# Reshaping a nanobody interface against a DUF3168 protein

The starting design is a 119-residue nanobody that sits across loops, strands and the end of a helix on its target, a DUF3168 domain-containing protein from Actinomycetes. Every structure and outcome here is a computed prediction rather than an experimental measurement.

Target, possibly one domain of a larger protein: MSTQIQDAVAALKAALEAVGQLDGRVYENPAATVTGVGAVIAPPTVEWGSYGHDAGPTEAAFVVHLVVPFDEYATTRLYELVEPMREAIEGDPLFSVTSASPGLLQQGGTQLPTYALTVDVGL

Starting design: QLQLVESGGGLVQAGGSLRLSCTASGRADSMGWFRQGPGKEREFVALIKVKTGRTYYADSVKGRFTISRDNAKNTLYLQMNSLKSEDTAVYYCAAALGNALIRGRADYWGKGTRVTVSS

Predicted structure:
Amino acid sequence: MSTQIQDAVAALKAALEAVGQLDGRVYENPAATVTGVGAVIAPPTVEWGSYGHDAGPTEAAFVVHLVVPFDEYATTRLYELVEPMREAIEGDPLFSVTSASPGLLQQGGTQLPTYALTVDVGL
Amino acid sequence: QLQLVESGGGLVQAGGSLRLSCTASGRADSMGWFRQGPGKEREFVALIKVKTGRTYYADSVKGRFTISRDNAKNTLYLQMNSLKSEDTAVYYCAAALGNALIRGRADYWGKGTRVTVSS
């Protein structure tokens, strides 16, 4: 039996796997090693509304890291992919992408350029 | 407190069209339509995300129904075309804060407007 959070992660992963440029490189494990262009779904911030404590959490906020190789095309790839990712995620009405922030993801001895997308979900 | 008032229901022949309206006294993050047919549970029909205008439909109505919203009048519409007898139901306007409207977790409900599709 899966939890509400696990179901949301599965739906989010499925939406991201539809983005062809990621080529199936969608990981739920924040320790995953990403080669090429990929996405990492970080564990969410979870909220219990005042009426939701007995029925489980009511909202969650995921961070999805769009990760690209550290080369001369990095910025171009980030700019080109953020909107397709938002569109794919918001294909499910449970999700709302509220922001995309630039960042770096530490991977071994290197840092990879990212956009961190904040994704709110109704549970 | 947000109030939702539906109108536009009635009797229509199969294949016909009908337009439902819902006037809201305030704003929400999502607005939509649900329906409850005889002996059935209430089911999702369509919703619109207010900020983006993005629309979502139940598979059973896709291509036949169109949800839209007039920001100036704060009015939600459901244009129903190619109506079938299985569309017979009480149609409810609904509004939610956040993203759970699709689950039927609306913060505000209208009292409903009846649509009857005769053969």
């Amino acid at each position: 039996m899966s939890t509400q959070i696990q179901d949301a992660v599965a739906a989010l992963k499925a939406a991201l796997e539809a983005v062809g440029q990621l080529d199936g490189r969608v990981y739920e494990n924040p320790a995953a090693t990403v080669t090429g262009v990929g996405a990492v779904i970080a564990p969410p911030t979870v909220e219990w509304g005042s009426y939701g404590h007995d029925a489980g959490p009511t909202e969650a906020a995921f961070v999805v890291h769009l990760v690209v190789p550290f080369d001369e095309y990095a910025t171009t790839r980030l700019y080109e992919l953020v909107e397709p990712m938002r569109e794919a995620i918001e294909g499910d009405p449970l999700f709302s992408v509220t922001s995309a922030s630039p960042g770096l993801l530490q991977q071994g001895g290197t840092q990879l350029p990212t956009y961190a997308l904040t994704v709110d979900v109704g549970l | 407190q947000l109030q939702l008032v539906e109108s536009g229901g009635g009797l229509v022949q199969a294949g016909g069209s009908l337009r439902l309206s819902c006037t809201a006294s305030g704003r929400a993050d999502s607005m939509g339509w649900f329906r409850q047919g005889p002996g059935k549970e209430r089911e999702f029909v369509a919703l619109i995300k207010v900020k983006t205008g993005r629309t979502y439909y139940a598979d059973s109505v896709k291509g036949r129904f169109t949800i839209s919203r007039d920001n100036a009048k704060n009015t939600l519409y459901l244009q129903m075309n190619s109506l079938k007898s299985e569309d017979t139901a009480v149609y409810y306007c609904a509004a939610a804060l956040g993203n759970a409207l699709i689950r039927g977790r609306a913060d505000y409900w209208g009292k409903g407007t009846r649509v009857t599709v005769s053969s």

Numbering is sequential along each chain and follows no antibody scheme. In and around the binder's CDR2 loop, Leu47, Lys49 and Tyr56 surround target Pro93, while Arg54 hydrogen-bonds to the backbone of target Glu87 and Glu90 in the helix. In CDR3, Asn99, Ile102 and Arg103 rest against target Leu94. Binder Ala100, Arg103 and Arg105 meet the end of the target chain, Gly122 and Leu123.

Each mutant is built from, and compared with, the best design so far.

## The target's loops and acidic strands

The first mutant combines Arg54Tyr, Tyr56Leu, Asn99Tyr and Arg105Asn, and the predicted verdict is strongly detrimental. No reliable binding arrangement emerges. Three of the replaced residues hydrogen-bond to the target backbone in the starting design, so losing those bonds may matter, but no single substitution can be blamed.

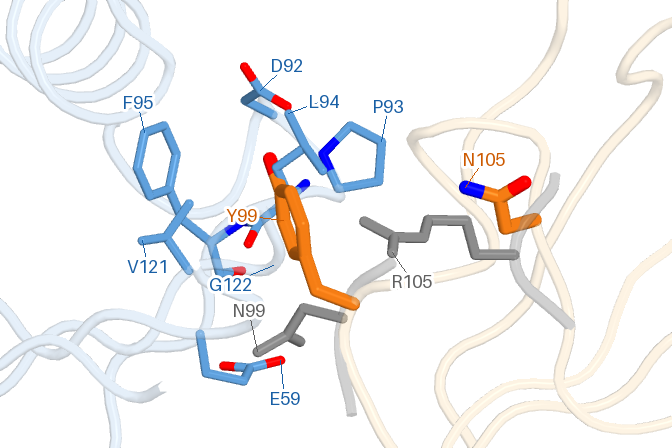
Asn99Tyr and Arg105Asn overlaid on the earlier pose near target Glu59, Leu94 and Gly122, with old side chains gray, new ones orange and target residues blue. Here and below, any dashes link polar atoms that lie close in one sampled model; the text goes by what most predictions agree on, which may be fewer bonds.

Predicted binding after Asp29Lys is better than that of the starting design. This CDR1 aspartate has no lasting target contact, whereas lysine forms a salt bridge with target Asp120. Binder Asn99 also gains a hydrogen bond to target Glu59, although binder Tyr56 and Arg103 each give up a contact. A positive charge plausibly suits these acidic strands better than a negative one. Lys29 is carried forward.

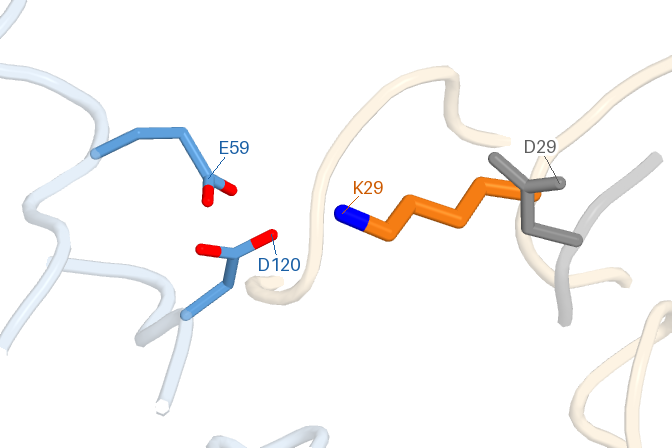
Asp29Lys beside target Glu59 and Asp120.

Following Asn99Ile, the binder is expected to bind far more weakly. In the best design so far, this asparagine hydrogen-bonds to target Glu59 and Ser96. Isoleucine's branched hydrocarbon side chain cannot form such bonds and probably fits this polar spot poorly. The mutant cannot be placed with confidence, and Asn99 stays.

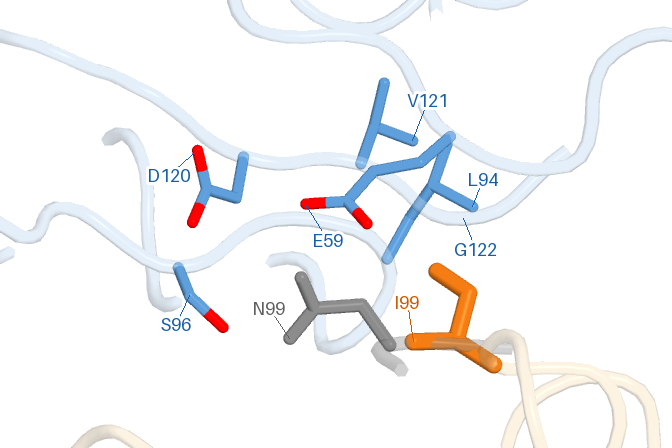
Asn99Ile among target Glu59, Ser96, Asp120 and Val121.

For Arg103Ser, the computed verdict is severely detrimental. The arginine lies along target Leu94 and Leu123 and hydrogen-bonds to the latter's backbone. Serine is probably too short for either job, and the mutant has no dependable pose.

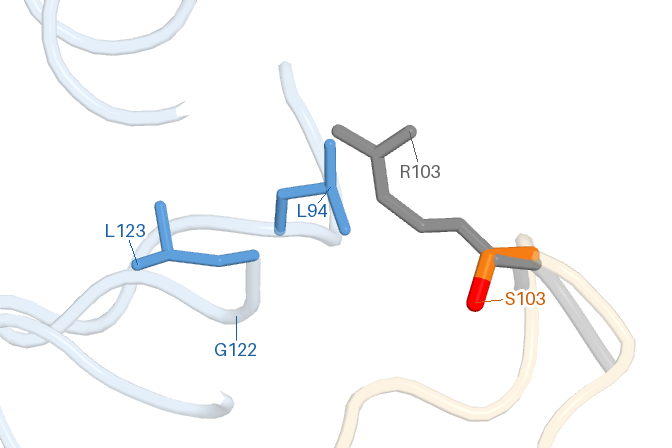
Arg103Ser overlaid on the earlier pose, with target Leu94, Gly122 and Leu123.

## Around target Pro93 and Leu94

With Tyr56Trp, modelled binding is on par with the best design so far. Both rings lie against target Pro93. Tryptophan also reaches target Asp92, and the backbone hydrogen bond shifts from target Glu90 to Gly91. Elsewhere, contact with target Tyr51 appears, while hydrogen bonds to target Ser96 and packing against Glu90 disappear. These changes seem to cancel, and Tyr56 remains.

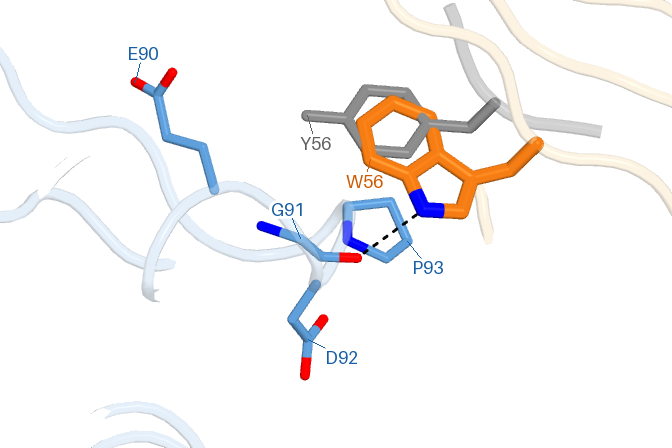
Tyr56Trp alongside target Glu90, Gly91, Asp92 and Pro93.

After Lys49Phe, Arg54Tyr, Gly98His and Ala100Gln together, the binder is predicted to bind much more weakly. Aromatic rings replace the lysine that hydrogen-bonds around target Pro93 and the arginine that now pairs with target Glu87. Two small CDR3 residues also grow, near target Glu59 and Gly122. Either lost polar contacts or crowding could explain why the mutant's placement becomes uncertain.

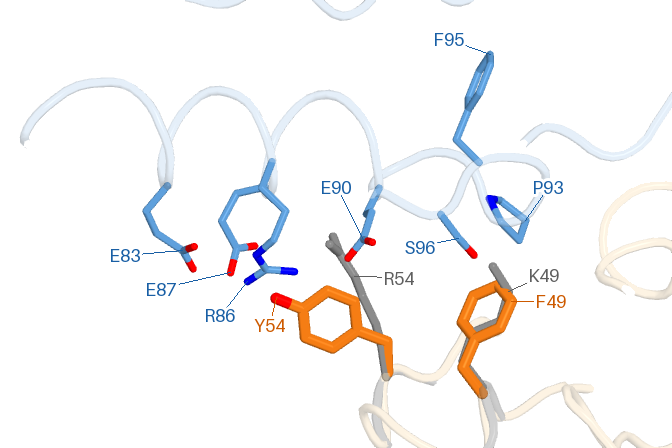
Arg54Tyr and Lys49Phe overlaid on the earlier pose near target Glu87, Glu90, Pro93 and Ser96.

Combining Arg54Tyr, Asn99Ser, Ala100Ser and Arg103Lys is predicted to be highly detrimental. The CDR3 substitutions look mild, yet no convincing complex results. Serine may fall short of Asn99's target partners, Glu59 and Ser96, and lysine keeps Arg103's charge without its broad hydrogen-bonding group. Their effects cannot be separated from those of the other two substitutions.

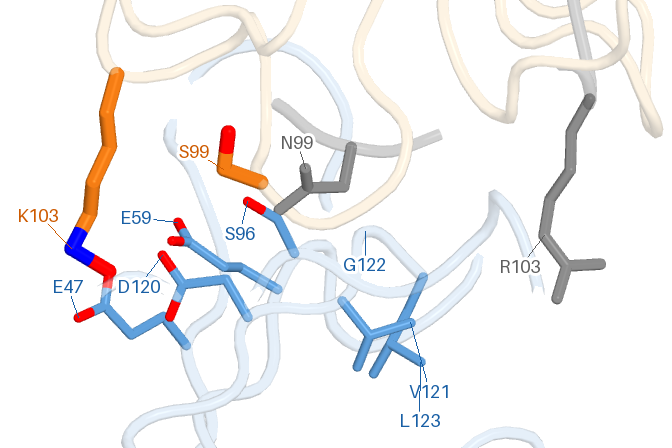
Asn99Ser and Arg103Lys with target Glu59, Ser96, Gly122 and Leu123.

Computed binding after Lys49Tyr alone is far worse than that of the best design so far. The lysine touches target Pro93 and hydrogen-bonds to target Ser96 and to the backbone of Pro93 and Phe95. With tyrosine, no trustworthy pose is found, suggesting that a bulky ring cannot replace a flexible amine serving several partners.

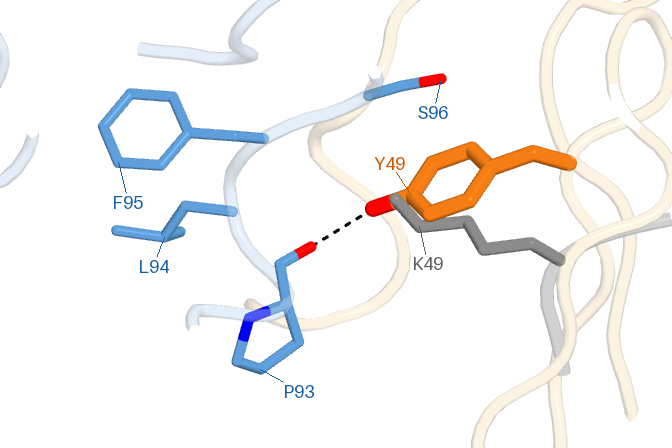
Lys49Tyr next to target Pro93, Leu94, Phe95 and Ser96.

Following Arg54Tyr, Asn99Ser, Ile102Ser and Arg103Lys, the binder is expected to hold the target far more weakly. Besides altering three polar contact residues, this mutant removes the isoleucine that covers target Pro93 and Leu94. Its position on the target is unresolved, as is each substitution's share of the loss. None is kept.

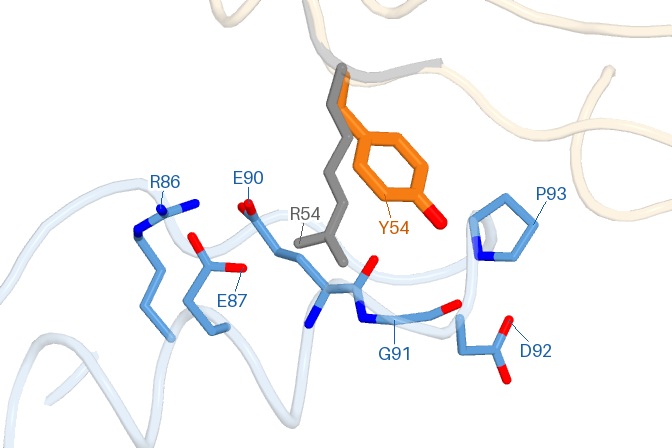
Arg54Tyr overlaid on the earlier pose beside target Arg86, Glu87 and Glu90.

For Ile102Tyr, the predicted verdict is beneficial. Tyrosine meets the same target residues as isoleucine, Pro93 and Leu94. Binder Asn99 gains contact with target Val121, while binder Lys29 loses its salt bridge and Lys49 no longer presses against target Pro93. A flat ring may cover this loop better, though the contacts alone do not explain the gain. Tyr102 joins Lys29 in the best design so far.

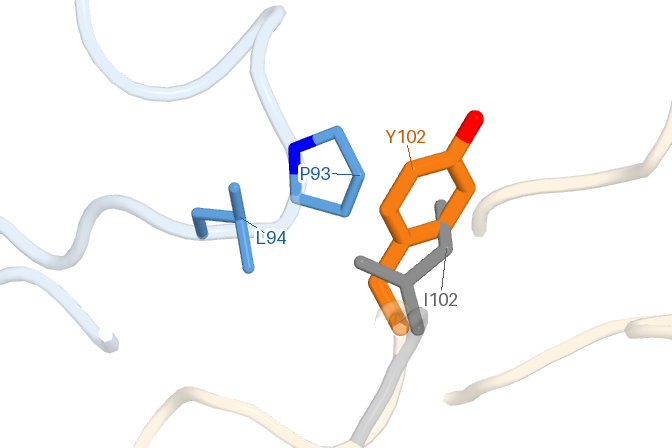
Ile102Tyr against target Pro93 and Leu94.

## The helix facing CDR2

With Arg54Tyr on its own, predicted binding is worse than that of the best design so far. Here the arginine forms salt bridges and backbone hydrogen bonds with target Glu87 and Glu90, despite lying near target Arg86. Tyrosine hydrogen-bonds to that arginine and still touches Glu90, but this apparently does not repay the lost charge pairing. Arg54 stays.

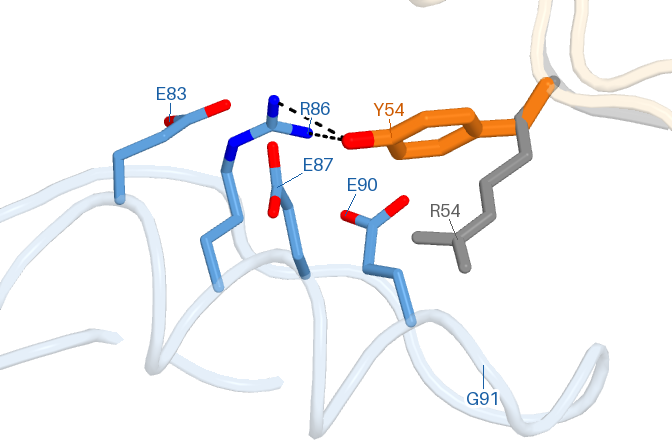
Arg54Tyr facing target Glu83, Arg86, Glu87 and Glu90.

## The CDR3 contact surface

Following Asn99Asp, the binder is predicted to bind about as strongly as before. Aspartate is nearly the same shape, and it preserves the hydrogen bond from its own backbone to target Glu59, the bond to target Ser96 and the packing against target Glu59 and Val121. Its charge lies near target Glu59 and Asp120, a cost perhaps offset as binder Lys29 regains its salt bridge. This mutant is not adopted.

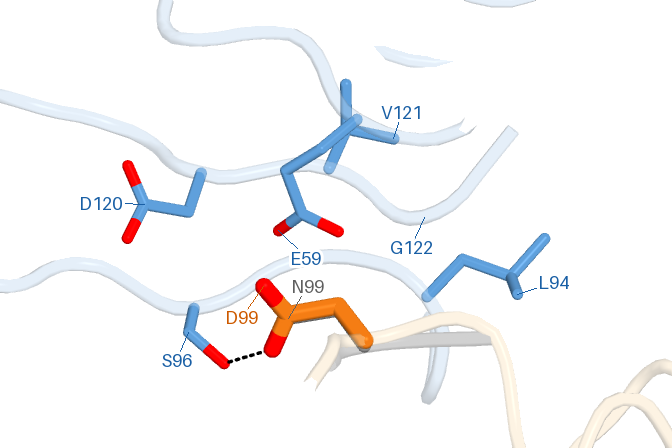
Asn99Asp among target Glu59, Ser96, Asp120 and Val121.

The computed effect of Gly98Ser is inconsequential. Glycine only grazes target Glu59, and serine adds equally faint contact with target Tyr51 and Thr58. Binder Lys29 gains salt bridges to target Glu59 and Asp120, but binder Arg54 and Asn99 each lose a contact. New salt bridges need not improve a design overall, and Gly98 remains.

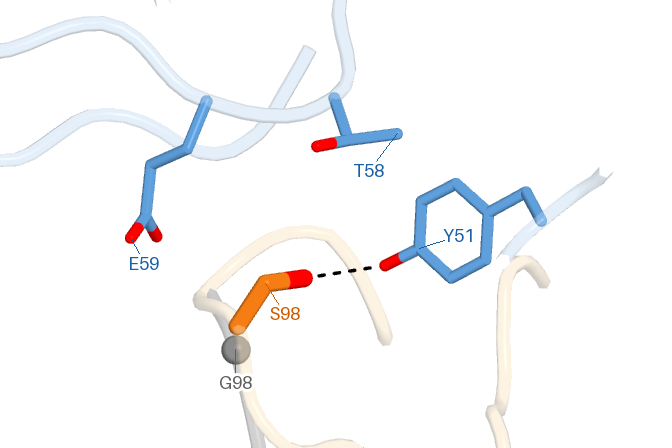
Gly98Ser near target Tyr51, Thr58 and Glu59.

Modelled binding after Tyr102Phe roughly matches the best design so far. Phenylalanine covers target Pro93 and Leu94 just as tyrosine does, which suggests that the ring matters and the hydroxyl adds little. Tyr102 is retained.

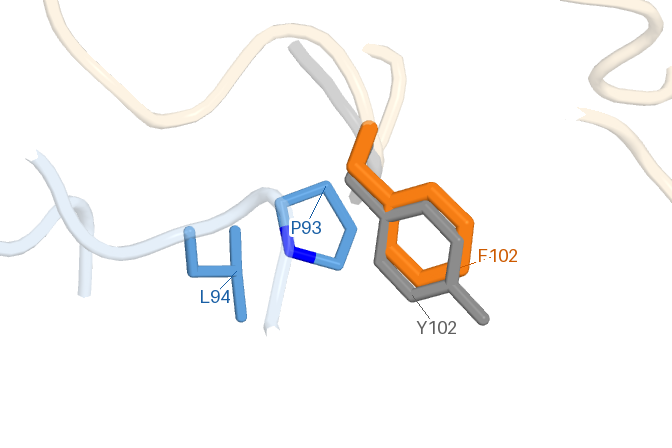
Tyr102Phe against target Pro93 and Leu94.

## The rim and its charged neighbours

After Ser30Glu, Lys51Ser, Thr52Ser and Asn99Asp together, the binder is expected to bind more strongly. Binder Glu30 makes a new but glancing contact with target Pro93, while positions 51 and 52 have no stable target contact before or after. Asp99 stays against target Glu59 and Val121 but lacks the hydrogen bond to target Ser96. Binder Lys29 again pairs with target Asp120, and binder Arg54 loses its bond to the backbone of target Glu90.

These contacts offer no clear explanation. Since Asn99Asp alone is neutral, the gain presumably involves the other substitutions or their combination. All four are carried forward.

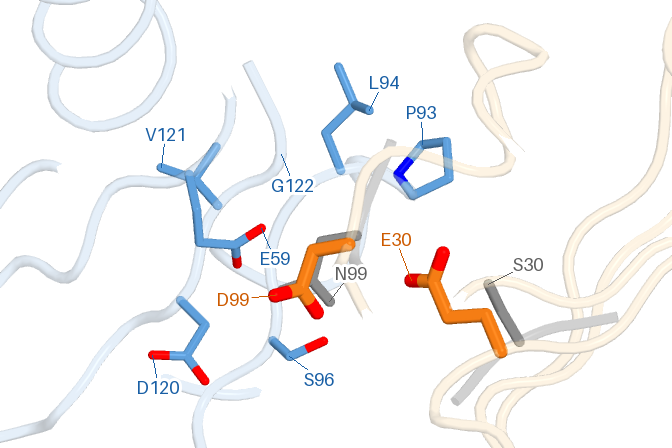
Asn99Asp and Ser30Glu with target Glu59, Pro93, Ser96 and Asp120.

For Arg54Asp, the predicted verdict is detrimental. Aspartate turns the repulsion from target Arg86 into a salt bridge, but it gives up the bridges to target Glu87 and Glu90 and puts a negative charge beside the latter. As with tyrosine, engaging the target's arginine seems worth less than pairing with its glutamates. Arg54 is kept.

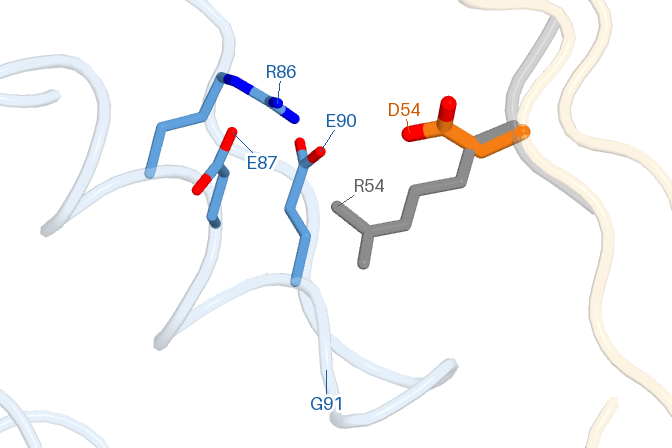
Arg54Asp facing target Arg86, Glu87 and Glu90.

## The interface as a whole

The best design overall carries Asp29Lys, Ser30Glu, Lys51Ser, Thr52Ser, Asn99Asp and Ile102Tyr. It is predicted to bind far better than the starting design, and its interface is modelled with confidence.

Final design: QLQLVESGGGLVQAGGSLRLSCTASGRAKEMGWFRQGPGKEREFVALIKVSSGRTYYADSVKGRFTISRDNAKNTLYLQMNSLKSEDTAVYYCAAALGDALYRGRADYWGKGTRVTVSS

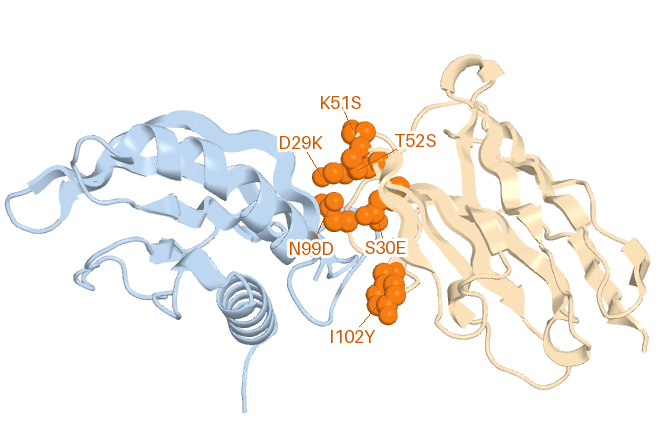
The whole final complex, with the target pale blue, the binder pale orange and side chains that differ from the start as orange spheres.

Against this target, the predictions favor an aromatic ring at binder position 102, tyrosine or phenylalanine, over target Pro93 and Leu94. They also favor long, positive binder side chains: Lys29 near target Asp120, Lys49 at the backbone of target Pro93 and Phe95, Arg54 by target Glu87 and Glu90, and Arg103 along target Leu94 and Leu123. Binder position 99 suits a compact polar residue, asparagine or aspartate, beside target Glu59.

The predictions argue against tyrosine at binder position 49, isoleucine at 99 and serine at 103, each very costly alone, and against tyrosine or aspartate at 54. Positions 56 and 98 leave some freedom, tolerating tryptophan and serine respectively. Glu30, Ser51 and Ser52 are supported only as a group, together with Asp99.